User: The target is an alpha/beta hydrolase from Actinomycetes.

Target sequence: MVGGTDPADTVLVGHSIGGVNVLRLLETHDPDRDGRFAGAVLVATPARDVGYEALEEFFAAPLDWPRIRRAATSIRVLTAVDDPVLAPDPIEHVRTFATELGATATVTAGGAHFGATPDDHIELPEVVHLIRDCLTGPR

Starting binder sequence: MKKLKIDGVNIIPIFSSIDKDGDLVEITFIAYIRDGKYTYEVFADEDDLEISSKNFKIFLDILEKLL

Predicted starting complex, target first:
């Protein structure tokens, strides 16, 4: 039933700018009223503006990291070292999510932007694993 | 690897794509996992879905592997 979409039973998965949308959704969520999301998985997601015009409005105001952190029980990150969109250092974004959100991360040597390019990726088993981690919770 | 039982949960992917004019297209799905199977709803018009068809296929593969 549509009315049964409880945050506590929901994992959000965002790719790239979609991951920044997840961050802003979490920032505006009231966990005291509605409960925490079970998890959020951020795939190839920038933690700051990286020079794309489409990102400007998403980063016009600072992200409220404490509010985001409170909104989800588990936050997981998937980032490739060779991601050209997250230049100059994709790992910078991983560090920000880890320090500000308490996120844990899977870092891969390859994968680039994980599906931003035509036909180079058709499977993301890492995301399956990370969704499962969110659903089993931090222990 | 043994698969964990996943039931009574929702997965909500938010994907980005670039259309032929260079404009950002974002689409959202809601997947419901109940009783060992999934159903889903797509919140996008047909043109946006066509542009995002690769992301949709990737999402379906993720759902299959979660089960």
């Amino acid at each position: 039933m549509v009315g049964g979409t409880d945050p506590a039973d929901t994992v959000l998965v965002g790719h790239s700018i979609g991951g920044v949308n997840v961050l802003r959704l979490l920032e505006t969520h009231d966990p005291d009223r509605d409960g925490r999301f079970a998890g959020a998985v951020l795939v190839a997601t920038p933690a700051r503006d990286v020079g794309y015009e489409a990102l400007e409005e998403f980063f016009a105001a600072p992200l409220d990291w404490p509010r985001i952190r409170r909104a989800a029980t588990s936050i997981r990150v998937l980032t490739a070292v060779d991601d050209p969109v997250l230049a100059p250092d994709p790992i910078e974004h991983v560090r920000t999510f880890a320090t500000e959100l308490g996120a844990t991360a899977t870092v891969t040597a390859g994968g680039a932007h994980f599906g931003a390019t035509p036909d180079d990726h058709i499977e993301l088993p890492e995301v399956v694993h990370l969704i499962r981690d969110c659903l089993t919770g931090p222990r | 690897m043994k698969k964990l039982k996943i039931d009574g949960v929702n997965i909500i992917p938010i994907f980005s794509s670039i259309d032929k004019d260079g404009d950002l297209v974002e689409i959202t799905f809601i997947a419901y996992i109940r009783d060992g199977k999934y159903t889903y709803e797509v919140f996008a018009d047909e043109d946006d879905l066509e542009i995002s068809s690769k992301n949709f296929k990737i999402f379906l593969d993720i759902l299959e592997k979660l089960l």

All structures and binding effects here are computed estimates, untested by experiment.

Identify the impact on binding of a binder mutant with alanine in place of Val9 and asparagine in place of Asp61.

Model: Predicted binding strength increases, and this mutant becomes the parent. On the binder's first strand, Ala9 keeps valine's contact with target Leu135. On its helix, Asp61 sat near the target's likewise negative Glu123, whereas neutral Asn61 rests against Glu123 and Ile122. Relief of that repulsion may help, though the two mutations are not tested separately.

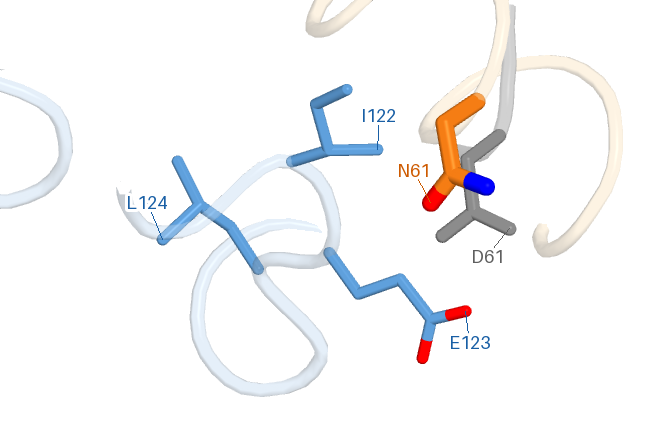
Asparagine in place of Asp61 near target Ile122, Glu123 and Leu124, with the old side chain gray, the new one orange and target residues blue. These views use one predicted model apiece and draw its polar contacts as dashes; a bond that most other predictions lack is treated as absent in the text.

User: With lysine in place of Gly8, aspartate in place of Asn10 and leucine in place of Pro13, would the binder lose grip?

Model: No, its predicted grip would tighten, so all three carry forward. Gly8 only grazed target Asp9, but Lys8 forms a salt bridge with it and hydrogen-bonds to the target's Gly4 backbone. Asp10 loses a hydrogen bond to target Thr10 while preserving backbone pairing with Asp9 and Val11. Leu13 lies more fully against target Val13, and probably suits a paired strand better than proline, which lacks a backbone NH.

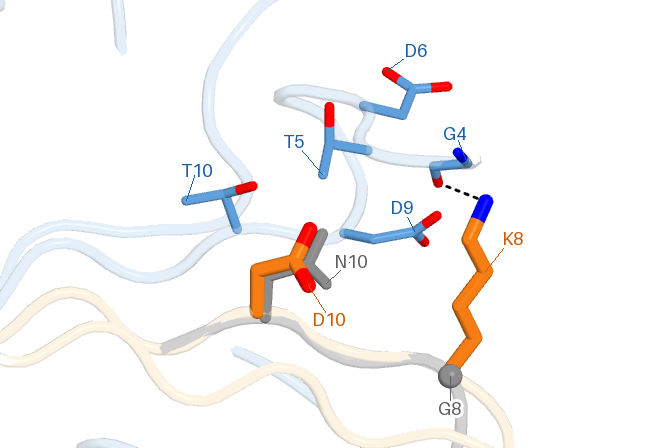
Aspartate in place of Asn10 and lysine in place of Gly8, near target Gly4, Asp9 and Thr10.

User: Does valine in place of Ile51, with tyrosine in place of Phe56, reduce binding?

Model: No, it increases predicted binding, making this the parent. Neither helix position touches the target steadily before or after, so the contacts leave the gain unexplained.

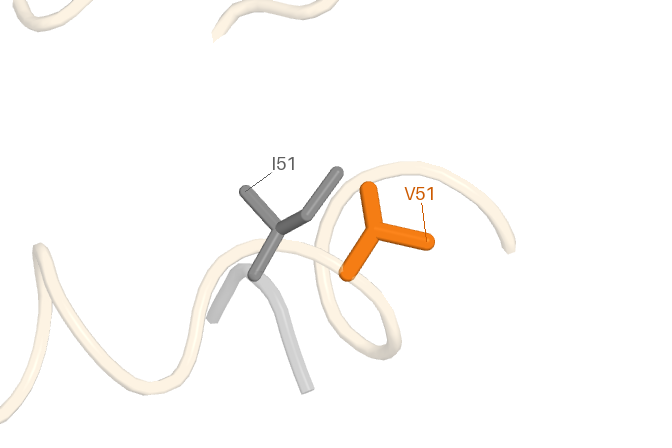
Valine in place of Ile51, with no target residue close enough to draw.

User: Identify the impact of asparagine in place of Ser17 and lysine in place of Glu26.

Model: Predicted binding strength decreases, and the parent stays. Position 17 has no steady target contact either way. On the second strand, Glu26 hydrogen-bonded to target Asn21, which Lys26 only brushes, but that loss cannot be singled out as the cause.

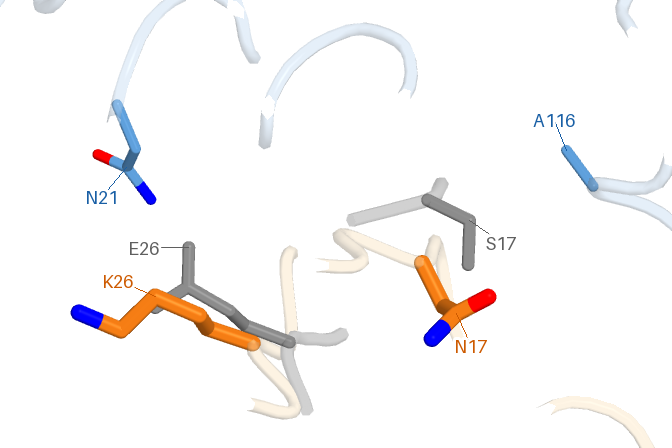
Lysine in place of Glu26 and asparagine in place of Ser17, with target Asn21 and Ala116.

User: Would asparagine in place of Asp23 and tyrosine in place of Phe43 loosen the grip?

Model: No, the modeled grip stays about the same, and neither is kept. Position 23, on the second strand, remains off the interface, while Tyr43, on the third, gains only a glancing contact with target Val2.

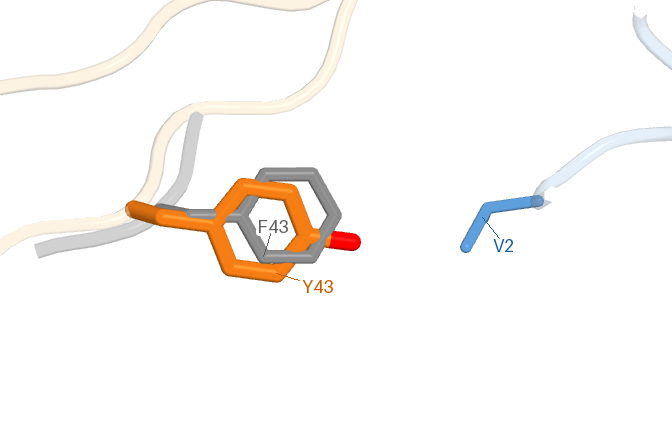
Tyrosine in place of Phe43, near target Val2.

User: Does a mutant with glutamine in place of Ala9, glutamine in place of Glu26 and tryptophan in place of Ile62 reduce binding?

Model: Yes, it sharply reduces predicted binding and is dropped. In the parent, these positions meet target Leu135, Asn21 and Val128, respectively. The mutant cannot be placed reliably, so its contacts are unknown. Larger side chains at 9 or 62 might crowd their hydrophobic partners.

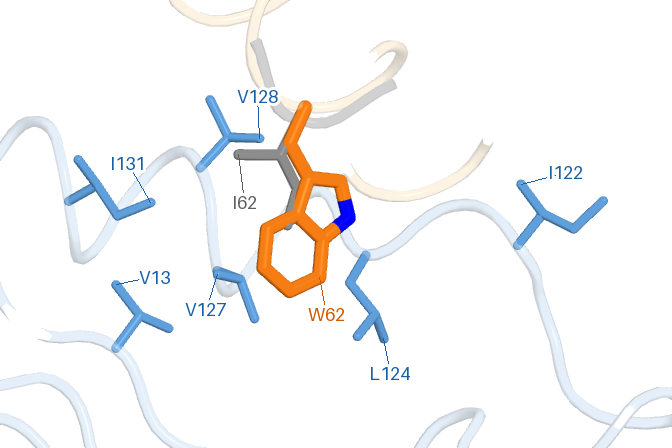
Tryptophan in place of Ile62, with target residues including Leu124, Val127, Val128 and Ile131.

User: Identify the impact of methionine in place of Ser16, threonine in place of Arg34 and isoleucine in place of Lys54.

Model: Computed binding strength decreases, so the parent stands. On the first strand, Met16 reaches target Asn21 and Phe58 but gives up serine's hydrogen bond to the Gly18 backbone. On the helix, Ile54 meets target Ala116, Asp120 and Ile122 but loses lysine's bond to the Thr117 backbone. Thr34 loses a faint touch on target Gly4. The added nonpolar contact may not repay the lost hydrogen bonds.

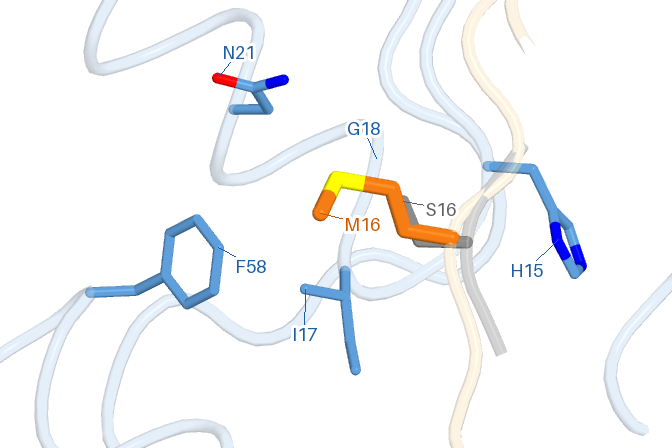
Methionine in place of Ser16, near target Ile17, Gly18, Asn21 and Phe58.

User: With lysine in place of Glu26 and valine in place of Ala44, would the binder lose grip?

Model: Yes, its predicted grip would loosen, and both are set aside. Lys26 again lacks the hydrogen bond to target Asn21, and loop position 44 has no steady contact. Binder Ile58 also slips off target Leu124, which may contribute.

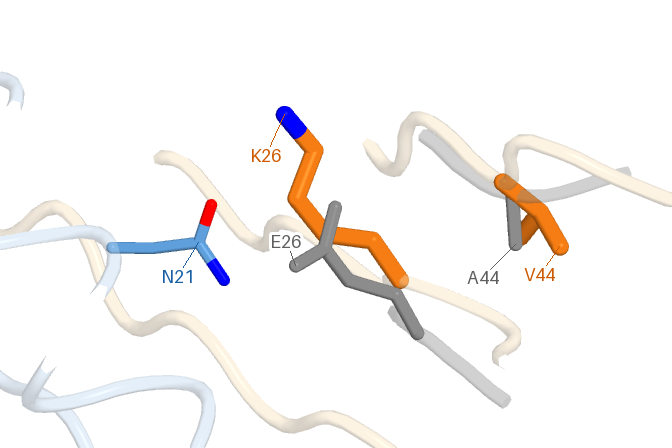
Lysine in place of Glu26 and valine in place of Ala44, with target Asn21.

User: Does serine in place of Ala9, with asparagine in place of Tyr32, reduce binding?

Model: Yes, it greatly reduces predicted binding, and the parent remains. Ser9 still meets target Leu135, though a hydroxyl may suit that oily neighbor poorly. On the second strand, Tyr32 skimmed target Val2 and Thr5, while Asn32 skims only Thr5. Such small contact changes hardly explain so large a drop.

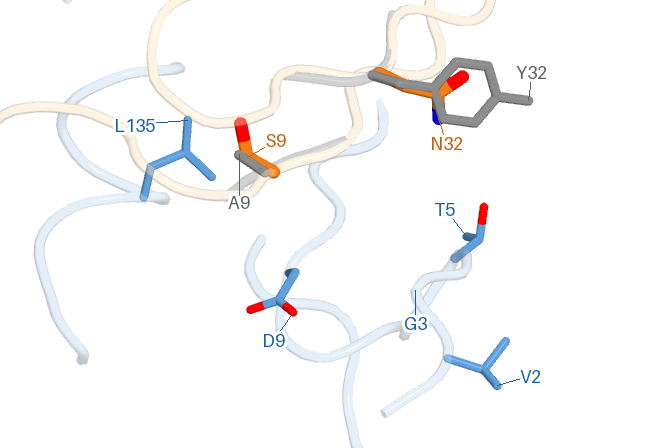
Serine in place of Ala9 and asparagine in place of Tyr32, with target Val2, Thr5 and Leu135.

User: Identify the impact of lysine in place of Glu26 and valine in place of Ile27.

Model: Predicted binding strength decreases, so neither is adopted. Here Lys26 does hydrogen-bond to target Asn21, so that bond alone cannot explain the results. Position 27 has no steady contact. Elsewhere, amid some small gains, binder Ser16 loses contact with target Ile17 and binder Leu66 loses a backbone hydrogen bond with target Arg132.

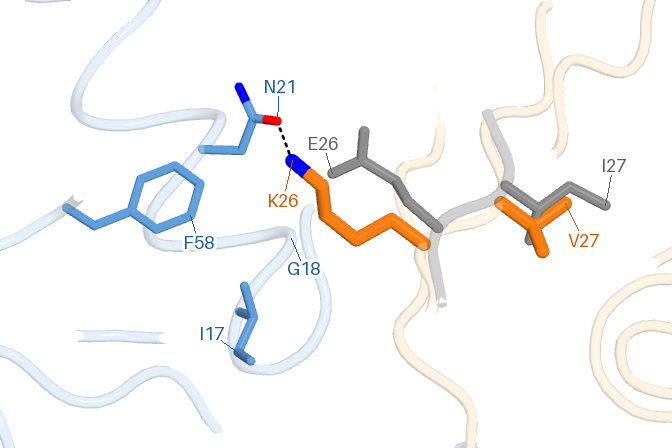
Lysine in place of Glu26 and valine in place of Ile27, near target Ile17, Asn21 and Phe58.

User: Would methionine in place of Ile6 and glutamate in place of Phe15 loosen the grip?

Model: Yes, the modeled grip would loosen, leaving the parent unchanged. Loop residue Met6 leans on target Leu135, which isoleucine only grazed. On the first strand, Glu15 stays against target His15 and adds a hydrogen bond. However, binder Lys54 loses its bond to target Thr117, and shedding water from glutamate may cost more than its new bond returns.

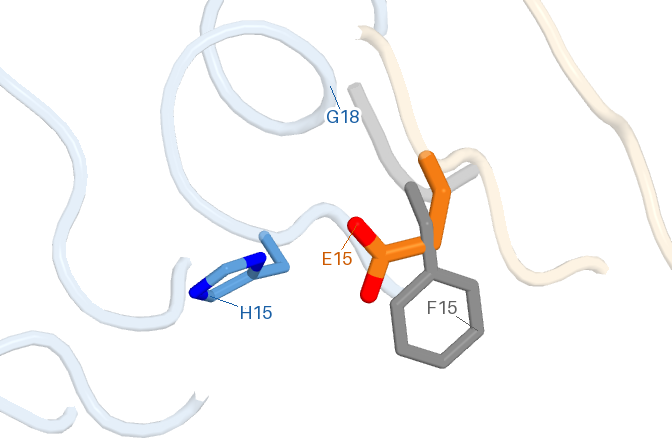
Glutamate in place of Phe15, near target His15 and Gly18.

User: Does lysine in place of Glu26, with lysine in place of Asp47, reduce binding?

Model: No, it increases predicted binding, and this becomes the parent. Lys26 only brushes target Asn21, and helix position 47 has no steady contact before or after. Binder Ser16 trades its bond to target Gly18 for backbone pairing with Ile17, and binder Ile62 regains an earlier contact with target Val127. Since Lys26 fared worse with other partners, Lys47 may be helping indirectly, but it is never tested alone.

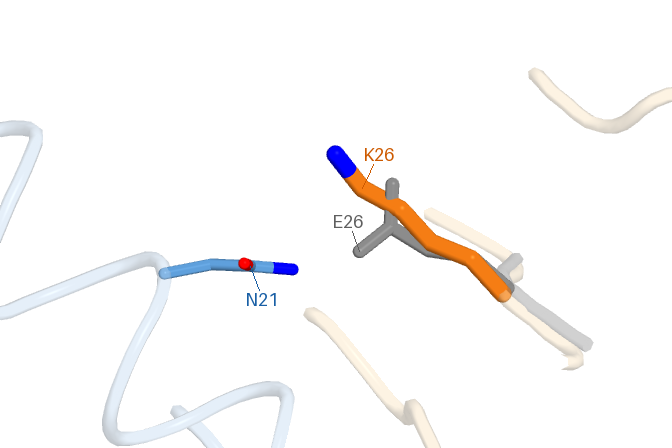
Lysine in place of Glu26, with target Asn21.

User: Identify the impact of arginine in place of Lys8 and glutamate in place of Leu66.

Model: Predicted binding strength decreases steeply, and the mutant is discarded. Arg8 preserves the salt bridge to target Asp9. Near the helix's end, Leu66 nestled against target Val128, Ile131 and Arg132, whereas Glu66 scarcely reaches Val128 and Arg132 and loses the backbone hydrogen bond. Putting charge on this hydrophobic patch is the likelier cause, although binder Ser16 also loses its pairing with target Ile17.

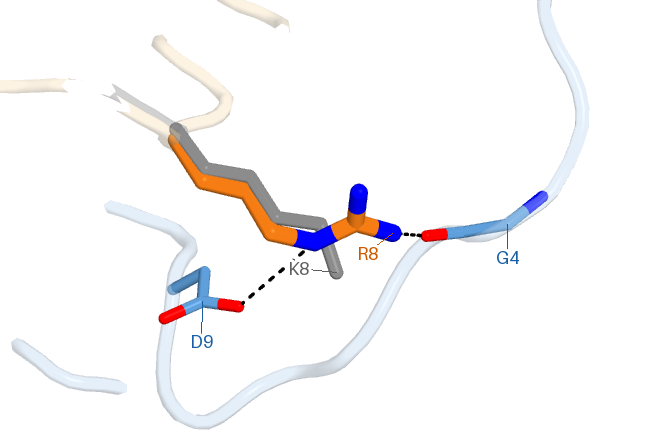
Arginine in place of Lys8, near target Gly4 and Asp9.

User: With serine in place of Met1, valine in place of Ala9 and serine in place of Lys65, would the binder lose grip?

Model: Yes, its predicted grip would loosen greatly, so the parent stays. No dependable binding arrangement emerges. Met1 had no steady contact, and the starting binder accommodated Val9. That puts suspicion on helix position 65, where serine cannot reproduce lysine's salt bridge to target Glu123 and may not reach Val128.

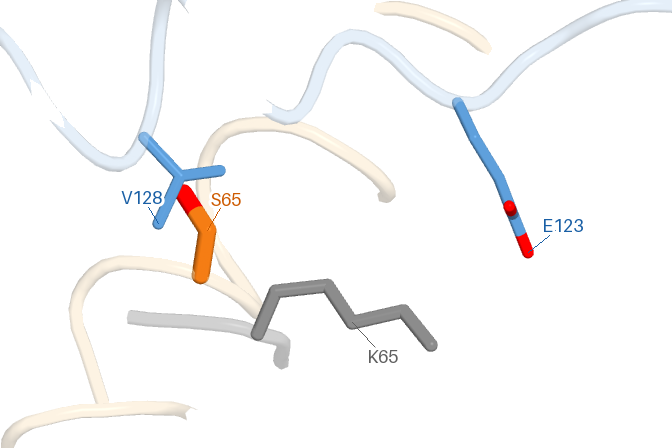
Serine in place of Lys65, overlaid on the parent's pose, with target Glu123 and Val128.

User: Does lysine in place of Met1, with valine in place of Lys54, reduce binding?

Model: Yes, it reduces computed binding and is not kept. Position 1 stays off the interface. Lys54 hydrogen-bonded to target Thr117 and Asp119 and formed a salt bridge with Asp119, while Val54 only skims Thr117 and Ile122. As with isoleucine earlier, a nonpolar side chain seems ill suited to this polar loop.

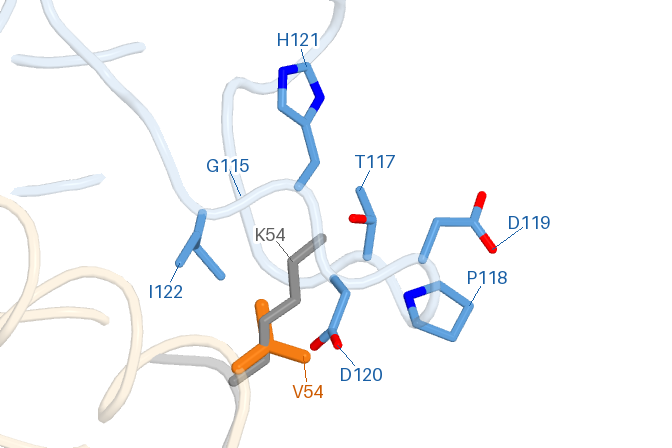
Valine in place of Lys54, beside target Thr117, Asp119 and Ile122.

User: Identify the impact of phenylalanine in place of Leu13 and alanine in place of Ile14.

Model: Predicted binding strength decreases, and the parent holds. Phe13 keeps target Val13 and also reaches Ile131. Ala14 retains backbone pairing with target Val13 and His15 but loses isoleucine's contact with Asn21. Binder Ile11 also leaves target Val11, and binder Ser16 rearranges its hydrogen bonds, suggesting a less snug strand.

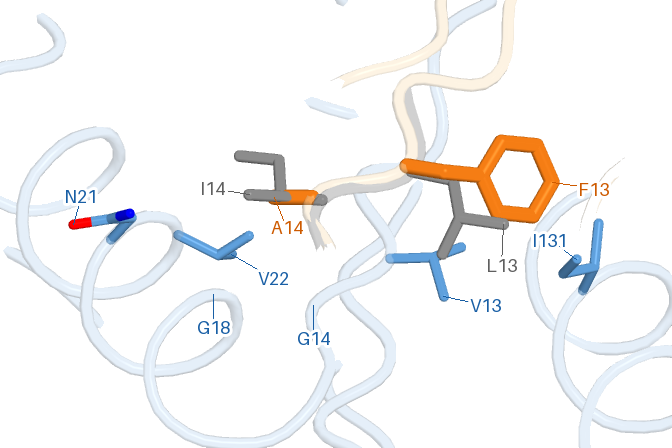
Alanine in place of Ile14 and phenylalanine in place of Leu13, near target Val13, Gly18, Asn21 and Ile131.

User: Would glutamine in place of Lys26, valine in place of Ile30 and isoleucine in place of Tyr32 loosen the grip?

Model: Yes, the predicted grip would loosen, and none is kept. Gln26 restores a hydrogen bond to target Asn21, position 30 stays out of contact, and Ile32 loses tyrosine's light touch on target Gly3 and Thr5. Binder Lys3 also approaches the similarly charged target Arg132. Both mutants replacing Tyr32 fare worse, hinting that it matters beyond its slight contacts.

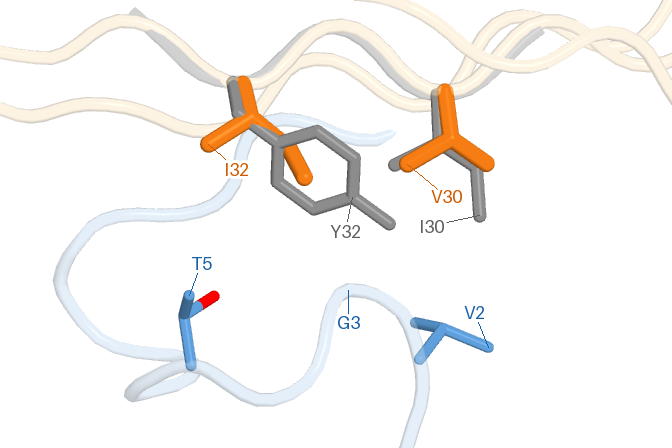
Isoleucine in place of Tyr32 and valine in place of Ile30, with target Val2, Gly3 and Thr5.

User: Which design is best overall?

Model: The parent that gained Lys26 and Lys47, which also carries Lys8, Ala9, Asp10, Leu13, Val51, Tyr56 and Asn61. It is predicted to bind far better than the start, with a confidently modeled interface.

Final binder sequence: MKKLKIDKADIILIFSSIDKDGDLVKITFIAYIRDGKYTYEVFADEKDLEVSSKNYKIFLNILEKLL

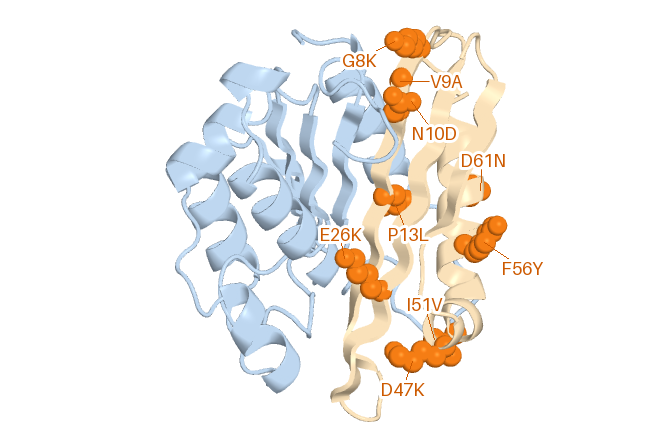
The final complex, with the target pale blue, the binder pale orange and side chains that differ from the start as orange spheres.

User: What does this target want from a binder?

Model: The predictions favor a strand whose backbone, at binder positions 10, 12, 14 and 16, pairs along the target from Asp9 to Ile17. That strand carries a positive residue at 8 for target Asp9, alanine at 9 against Leu135, and hydrophobic side chains from 11 through 15.

On the binder's helix, they favor hydrophobic Ile58, Ile62 and Leu66 covering target Ile122, Leu124, Val127, Val128 and Ile131. Lysines at 54 and 65 complement target Asp119 and Glu123, with a neutral residue at 61.

They disfavor negative charge at 61 or 66, polar residues at 9, tryptophan at 62, trimming Ile14, and replacing Tyr32, Lys54 or Lys65. Because these mutations all came in groups, each individual preference remains an inference.